# Shaping a minibinder against a VapC45 PIN-like domain

The target was a VapC45 PIN-like domain-containing protein from Actinomycetes. Its binding site lay mostly on two helices and their adjoining loops, where nonpolar side chains sat among charged ones.

The target sequence: MSTPRFDTSTTASPDHVPAAPQSSRWFVDENSLGVAKALAYVRGDITWPGAPDGPVPAGAADTAWLPIVGRAGLVVLTRDKRIRSRPLERQTLLDHGVRACFLTSGGSLDLFSQLRLWLRYWDDIESLVIEQPAPWLASVTRTGVRVFDTCGTDRQPS

The starting design, a three-helix minibinder of 71 residues: MSKEWVEEYMRKFEAAAKRGDEKALMNLMLEALEELERNIRSEEEIHEVGKEYKKEFVKLLERLGELKAQQ

Predicted structure:
């Protein structure tokens, strides 16, 4: 019986990313780990900070995981309020070439409501990933998916 | 969620998992979440009844994880 082939994917091989992103396409922020775990029950392309064989360690600061996620082309799923309230935080994501979906709603959502929104709009999010070149930020609400920032809106506005 | 609903759901999930149909599995998870929401609303939800339905959903997720691991 052959062992599972687990290469040294933590070390980049010449001319390609570790193990290729064929196994992961979506990165769930550390403040939504319940969402990550639930989605992993039904799909094989979800990663999160501290995931087995994942590129981002648990507890990683934004300065550490943003370059990793941007270079790997992972789409970020998050609820981080800083994106809504801090223009510099938004620009930092865009500067790393990131595509991110921000789950927004009036009031606090429990895990089940968060999952319902992600799943209800998953096809729309996938269409956005196909149609809109990186970088972008989009909101996901009870009414749908909307891009609210692209290409670094402060590209030398003054 | 009735026992009959759960049994049929598990059959559908197992079939989709055996054929590796991730889109079907995603749709089945959404179906379960929408059924949970309907059960809470139809009971004119008191906080305690909603807790019971949420516990049932957590048990369902655990069983789905076990089925996925068998694939």
């Amino acid at each position: 019986m052959s062992t599972p082939r687990f290469d040294t994917s933590t070390t980049a091989s010449p001319d390609h990313v570790p193990a290729a992103p064929q196994s992961s396409r979506w990165f769930v922020d550390e403040n939504s780990l319940g969402v990550a775990k639930a989605l992993a029950y039904v799909r094989g392309d979800i990663t999160w900070p501290g995931a087995p064989d994942g590129p981002v360690p648990a507890g990683a600061a934004d300065t550490a995981w943003l370059p990793i996620v941007g270079r790997a082309g992972l789409v970020v799923l998050t609820r981080d309020k800083r994106i809504r309230s801090r223009p510099l935080e938004r620009q930092t994501l865009l500067d790393h070439g990131v595509r991110a979906c921000f789950l927004t709603s009036g009031g606090s959502l429990d895990l089940f409501s968060q999952l319902r929104l992600w799943l209800r709009y998953w096809d729309d999010i996938e269409s956005l990933v196909i149609e809109q070149p990186a970088p972008w930020l989009a909101s996901v609400t009870r009414t749908g998916v909307r891009v609210f920032d692209t290409c670094g809106t402060d590209r030398q506005p003054s | 969620m009735s026992k009959e609903w759960v049994e049929e759901y598990m059959r559908k999930f197992e079939a989709a998992a055996k054929r590796g149909d991730e889109k079907a599995l995603m749709n089945l998870m959404l179906e379960a979440l929408e059924e949970l929401e309907r059960n809470i609303r139809s009971e004119e939800e008191i906080h305690e009844v909603g807790k019971e339905y949420k516990k049932e959903f957590v048990k369902l997720l655990e069983r789905l994880g076990e089925l996925k691991a068998q694939q």

At the outset, the binder's second helix lay across target Val42, Phe112, Leu115 and Leu119, while its third reached Tyr41, Asp110 and Phe112. Every structure, and every verdict on whether binding rose, fell or held, came from computation rather than measurement. Each variant was built on and compared with the best design so far, the template. Substitutions always refer to the binder.

## A17V + E35D

With A17V in the first helix and E35D in the second, the modelled interface improved. Neither position held a steady contact with the target, before or after. Elsewhere, binder Leu64 settled against target Tyr41, and binder Glu34 traded its salt bridge to Arg120 for packing against Arg116. Binder Phe13 left target Val42. The benefit may have come from a small adjustment of the fit, though neither substitution could be credited alone. This variant became the template.

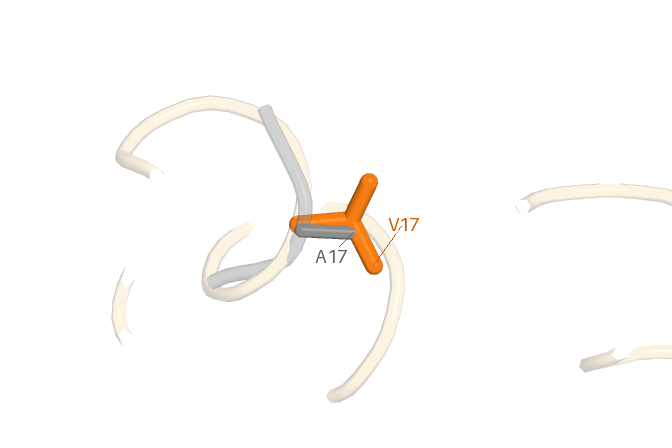
A17V, with no target residue near enough to draw; in the close-ups, old side chains are gray, new ones orange and target residues blue. Each close-up shows one of several predicted models, with close polar atoms joined by dashes; the description keeps to bonds found in a majority of the models.

## E34D + L36M + K54Q

Combining E34D, L36M and K54Q left predicted binding essentially unchanged. The shorter Asp34 formed a salt bridge with target Arg116, and Met36 lay against Phe112 as leucine had. Gln54 also stayed on Phe112, but offered Asp110 a hydrogen bond in place of lysine's salt bridge. One charge pair gained and another lost may have balanced out. The template was retained.

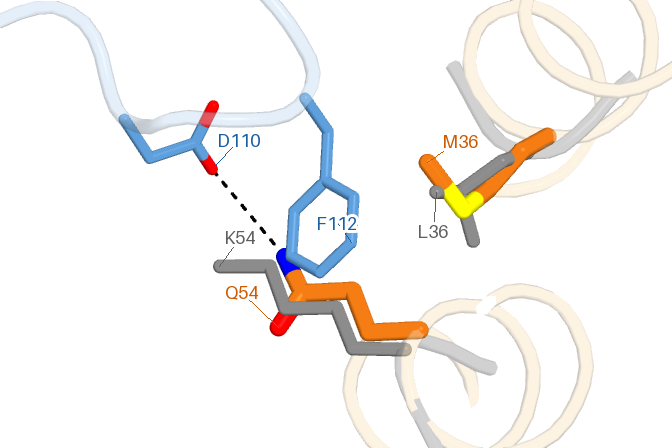
K54Q and L36M beside target Asp110 and Phe112.

## M29Q + K54R + V58G

The variant M29Q + K54R + V58G was predicted to bind more weakly and was set aside. Binder Met29 had rested on target Val42, Leu115 and Leu119. Glutamine added a hydrogen bond to the Ala38 backbone, which binder Leu61 now approached too, but lost Leu115. Arg54 preserved lysine's contacts, while Gly58 gave up a faint touch on Phe112. A polar amide in a hydrophobic patch was a plausible cost, though it was not isolated.

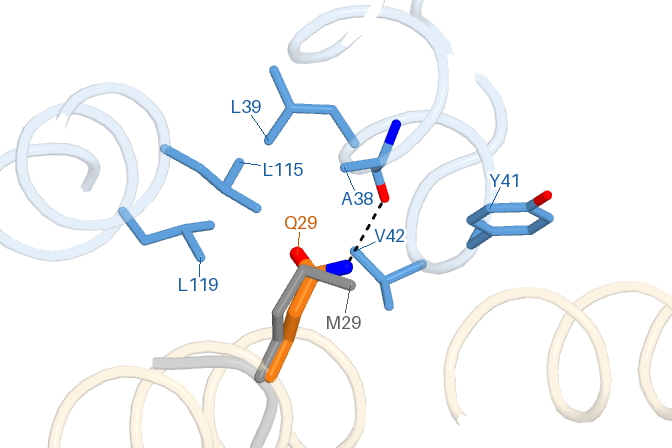
M29Q among target Ala38, Tyr41, Val42, Leu115 and Leu119.

## M29I + L30F + F57Y

Under M29I + L30F + F57Y, the modelled interface deteriorated sharply. No reliable binding arrangement emerged, so only the old contacts offered clues. In the template, Met29 and Leu30 both met target Leu119, and Phe57 covered Phe112 and Leu115. A branched isoleucine, a bulky ring and an added hydroxyl could each have disturbed that close packing.

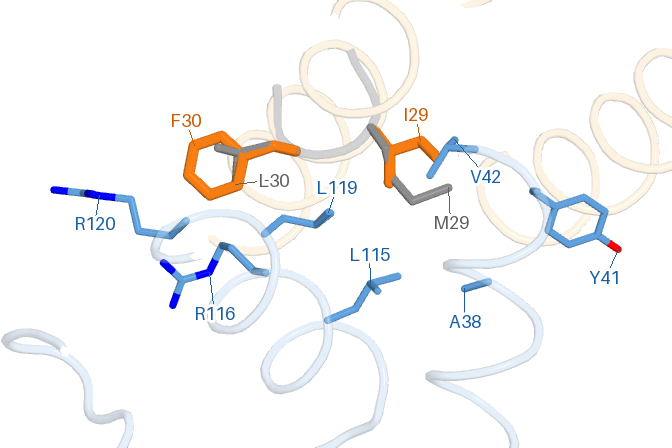
M29I and L30F laid onto the template's pose, near target Val42, Leu115, Arg116, Leu119 and Arg120.

## K23T + L36D + K54Q

Next came K23T + L36D + K54Q, predicted to bind much more weakly. The binder could not be placed with confidence. Its Lys23 had only grazed target Asp123, and K54Q had been tolerated in other company. Suspicion therefore fell on Asp36, which put a negative charge where leucine had covered target Phe112, just as the positive partner of Asp110 was removed.

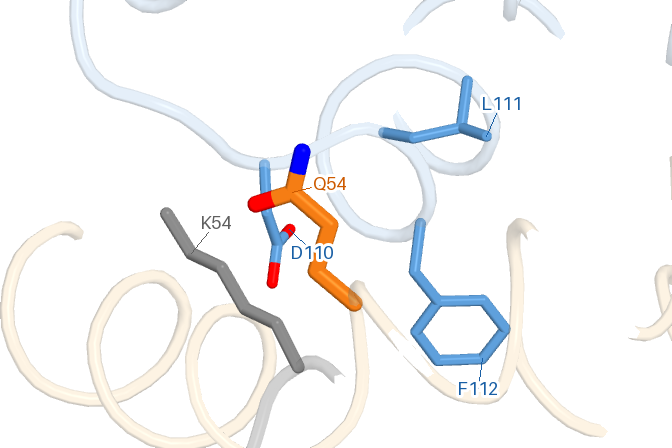
K54Q with target Asp110, Leu111 and Phe112.

## L30F + L33H + E37P

L30F, L33H and E37P, all in the second helix, caused a severe deterioration of the modelled interface. The complex had no dependable pose. Binder Leu33 had nestled among target Phe112, Leu115 and Arg116, with Leu30 and Glu37 also leaning on that arginine. Histidine brought polarity to this packing, phenylalanine brought bulk, and proline tends to disrupt helices. Any of them might have been responsible.

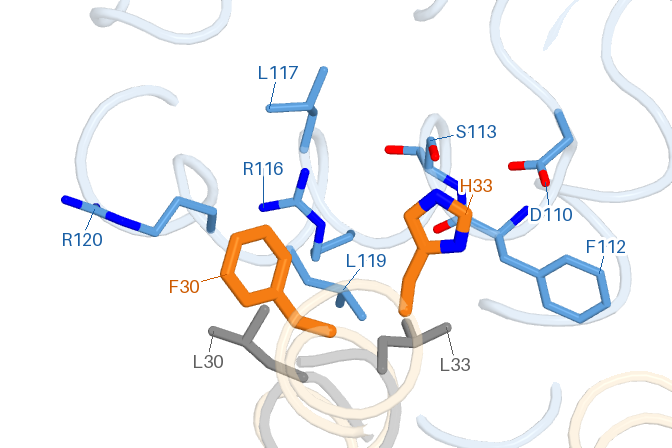
L33H and L30F superimposed on the template's pose, facing target Phe112, Arg116, Leu119 and Arg120.

## N27D + E34D + E43S

Predicted binding weakened with N27D + E34D + E43S, also in the second helix. Asp34 again turned a packing contact with target Arg116 into a salt bridge, while binder positions 27 and 43 had no lasting target contact in either form. The contacts did not explain the decline, but a new salt bridge was evidently no guarantee of improvement.

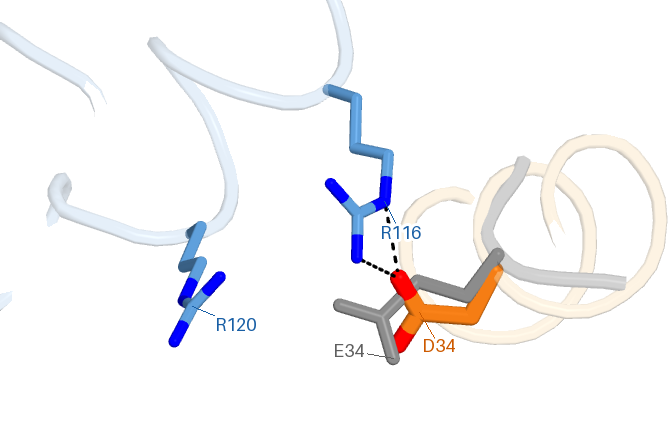
E34D near target Arg116 and Arg120.

## N39R + G50A

The pair N39R + G50A, in the second and third helices, made the modelled interface deteriorate. Neither the old nor the new residues engaged the target steadily. Alanine usually suits a helix better than glycine, yet that brought no net benefit here, and the cause remained unclear.

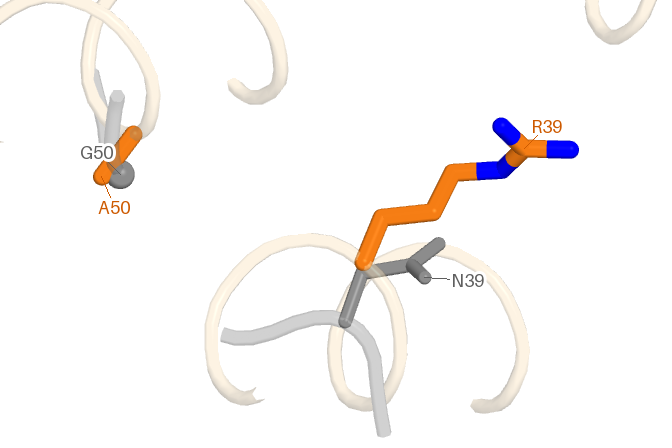
N39R and G50A, with no target residue close enough to show.

## L25E + L33I

Replacing two leucines through L25E + L33I gave a variant predicted to bind more weakly. Glu25 still lay against target Val42, and Ile33 still met Phe112, Leu115 and Arg116. Binder Leu61 even gained Ala38, and Lys68 a hydrogen bond to the Tyr41 backbone. Keeping the same neighbours probably hid a poorer match: a carboxylate suits valine badly, and isoleucine branches closer to the backbone than leucine. The template stood.

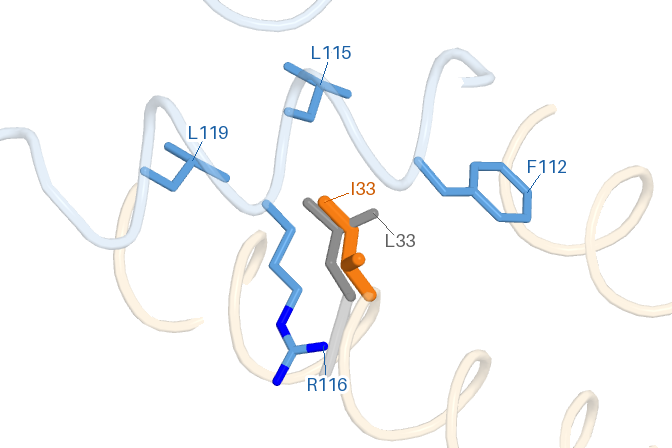
L33I against target Phe112, Leu115, Arg116 and Leu119.

## E22Y + M29F + L61Q

For E22Y + M29F + L61Q, the predicted loss of binding was large. No trustworthy pose remained. In the template, Glu22 had hydrogen-bonded to the backbone of target Gly44, Met29 had fitted between Val42 and Leu119, and Leu61 had rested on Tyr41. Two rigid rings and a polar amide may have spoiled this whole end of the site.

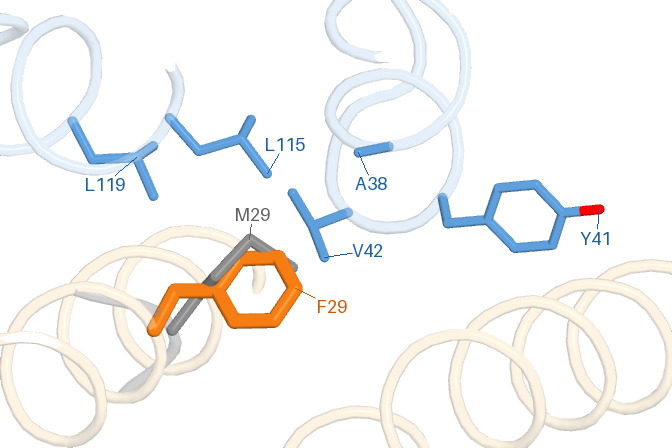
M29F surrounded by target Ala38, Tyr41, Val42, Leu115 and Leu119.

## E22L + K54Q

The modelled interface deteriorated drastically with E22L + K54Q. Again the binder's placement was uncertain. A leucine side chain could not reproduce Glu22's hydrogen bond to target Gly44, and glutamine could not form Lys54's salt bridge to Asp110. Since an earlier K54Q variant had held level, Glu22 looked important, although losing both polar links together may have been what mattered.

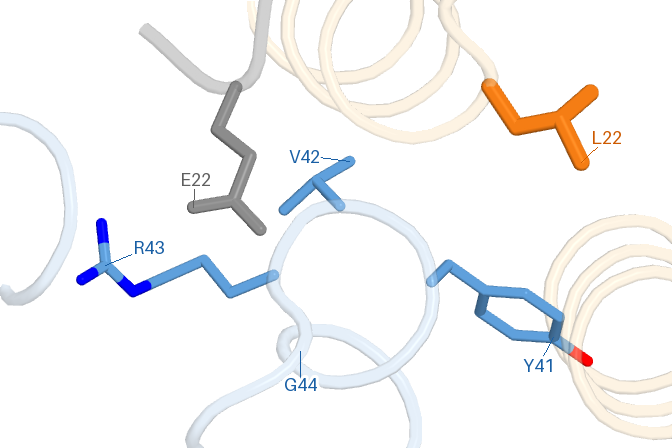
E22L overlaid on the template's pose, beside target Tyr41, Val42, Arg43 and Gly44.

## L33M + E34M

Two adjacent methionines, L33M + E34M, were predicted to bind far more weakly. Neither could be assigned reliable contacts. Both original residues had packed against target Arg116, with Leu33 also reaching Phe112 and Leu115. Methionine kept position 33 hydrophobic but changed its shape, and at position 34 it removed an acid from an arginine-rich surface. Either change could have been costly.

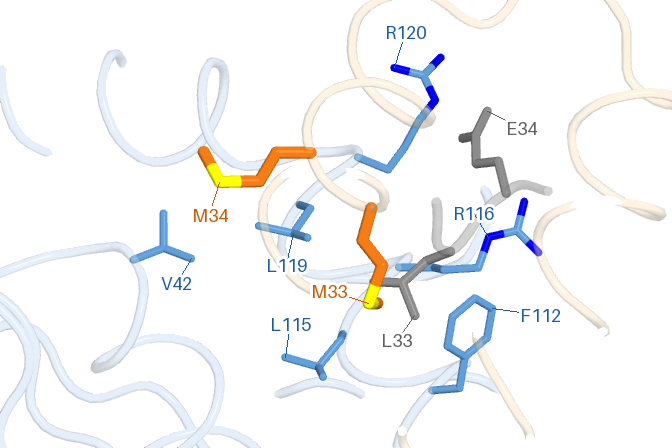
L33M and E34M near target Phe112, Leu115, Arg116 and Arg120.

## E8N + E34D + K68R

The variant E8N + E34D + K68R was predicted to bind more tightly. Binder position 8, in the first helix, stayed clear of the target, and Asp34 made its salt bridge to Arg116. In the third helix, Lys68 had only brushed target Tyr41, whereas Arg68 packed against it and hydrogen-bonded to its backbone. Arginine's flat guanidinium group suits both roles. Because E34D had appeared in unchanged and weaker variants, Arg68 was an attractive but unproven explanation. All three substitutions entered the template.

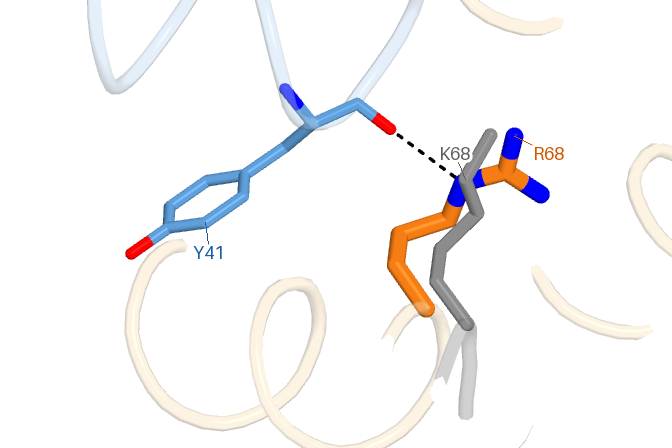
K68R alongside target Tyr41.

## E22D + L36Y + R68E

With E22D + L36Y + R68E, the modelled interface deteriorated. The shorter Asp22 lost target Arg43 and the Gly44 hydrogen bond, only skimming Val42. Glu68 lost arginine's hold on Tyr41. Tyr36 kept Phe112 and hydrogen-bonded to Asp110, but binder Lys54 lost its salt bridge to that aspartate, and Met26 slipped off Val42. The new bond apparently could not offset these losses, and the template stayed.

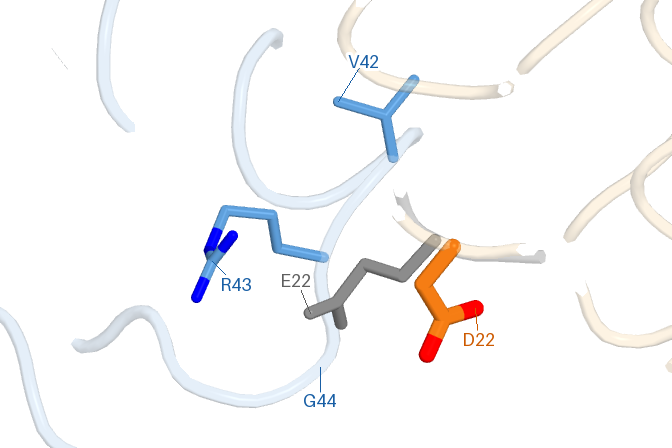
E22D next to target Val42, Arg43 and Gly44.

## E44G + H47E + E66R

E44G + H47E + E66R improved the modelled interface. None of these binder positions contacted the target steadily, before or after, so contacts supplied no explanation. Glycine may have eased the loop between the second and third helices, and glutamate near the start of the third may have stabilized it, but these were conjectures. All three were carried forward.

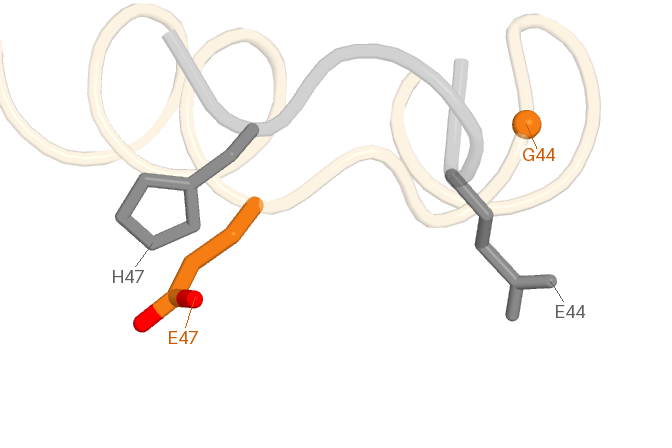
E44G and H47E, with no target residue within drawing range.

## S2V + M10L

Near the binder's amino terminus, S2V + M10L led to weaker predicted binding. Both positions remained off the interface, and the only contact gained was between binder Arg68 and target Val42. That did not account for the decline, which might have arisen within the binder's own fold.

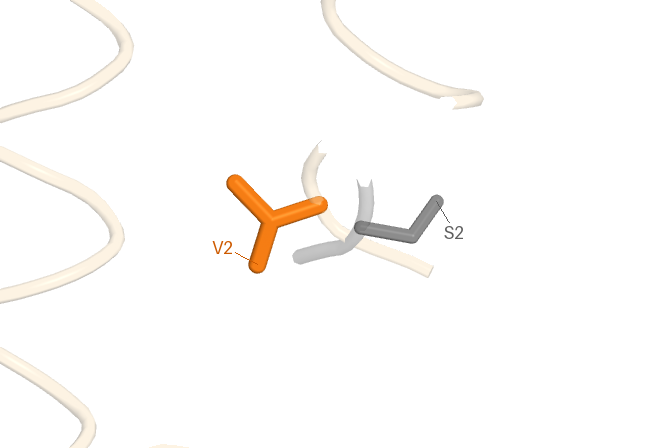
S2V, with no target residue near enough to appear.

## M26Y + L30E + G65I

Introducing M26Y + L30E + G65I brought a steep deterioration of the modelled interface. No convincing pose was found. Binder Met26 had spanned target Val42, Arg43, Leu119 and Trp122, a space that a rigid tyrosine might not fit. Glu30 placed a charge where leucine had met Leu119 and Arg120, and Ile65 added bulk where glycine had just skirted Tyr41. Their separate effects were unresolved.

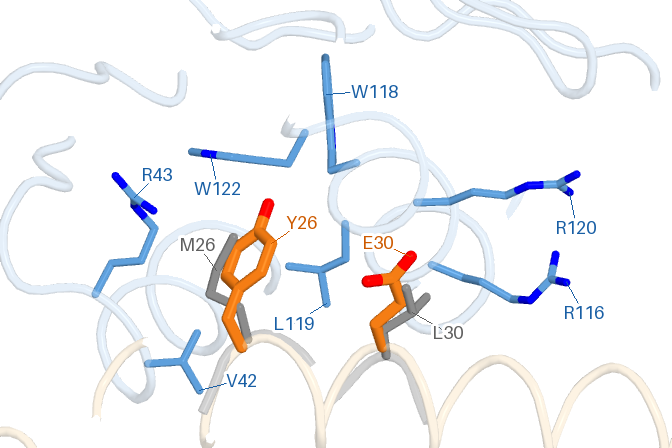
M26Y and L30E placed on the template's pose, near target Val42, Arg43, Leu119, Arg120 and Trp122.

## G20N + V58G

Predicted binding held about level with G20N + V58G, and the template was kept. Binder position 20, in a loop, had no steady target contact either way. Removing the Val58 side chain reduced its packing on target Phe112 to a glancing touch. That contact thus seemed dispensable here, suggesting that the earlier decline with V58G owed more to M29Q or K54R.

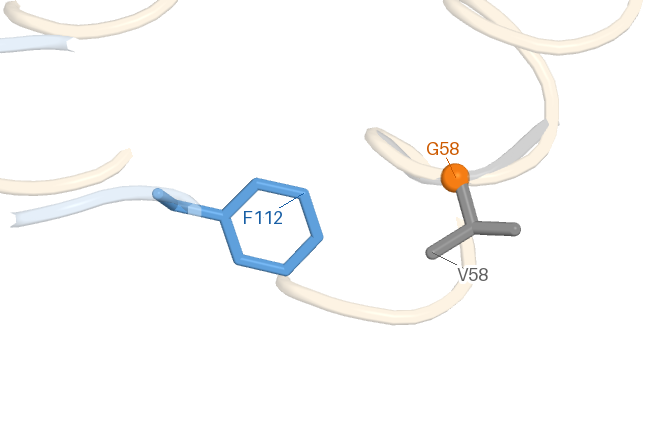
V58G beside target Phe112.

## The resulting design

The best design overall carried E8N + A17V + E34D + E35D + E44G + H47E + E66R + K68R. It was predicted to bind far more tightly than the start, with a confidently modelled interface.

Its sequence: MSKEWVENYMRKFEAAVKRGDEKALMNLMLEALDDLERNIRSEGEIEEVGKEYKKEFVKLLERLGRLRAQQ

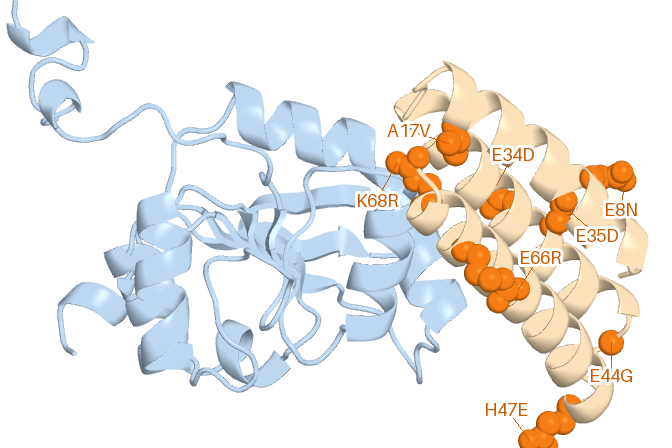
The whole final complex, with the target pale blue, the binder pale orange and side chains that differ from the start as orange spheres.

## What this target wanted from a binder

The predictions favored keeping a closely fitted hydrophobic stripe on the binder's second helix. Leu25, Met26, Met29, Leu30 and Leu33 covered target Val42, Leu115, Leu119, Trp122 and part of Phe112. Binder Leu36 and Phe57 added to the packing around Phe112, and Leu64 met Tyr41. Methionine appeared acceptable at position 36, but every variant altering 25, 26, 29, 30 or 33 lost ground, always with other substitutions alongside.

Around that stripe, the models favored polar side chains with the right reach. Binder Glu22 reached the target's Gly44 backbone, Asp34 paired with Arg116, and Arg68 held Tyr41. Lys23 and Lys54 paired with target Asp123 and Asp110, although glutamine at 54 was tolerated in one combination.

The predictions argued against charges, larger rings or proline along the packed face, and against shortening Glu22 or making it nonpolar. Even swaps between hydrophobic residues called for caution. Finally, substitutions away from the target accompanied both gains and losses, so the rest of the binder deserved as careful a check as its contacts.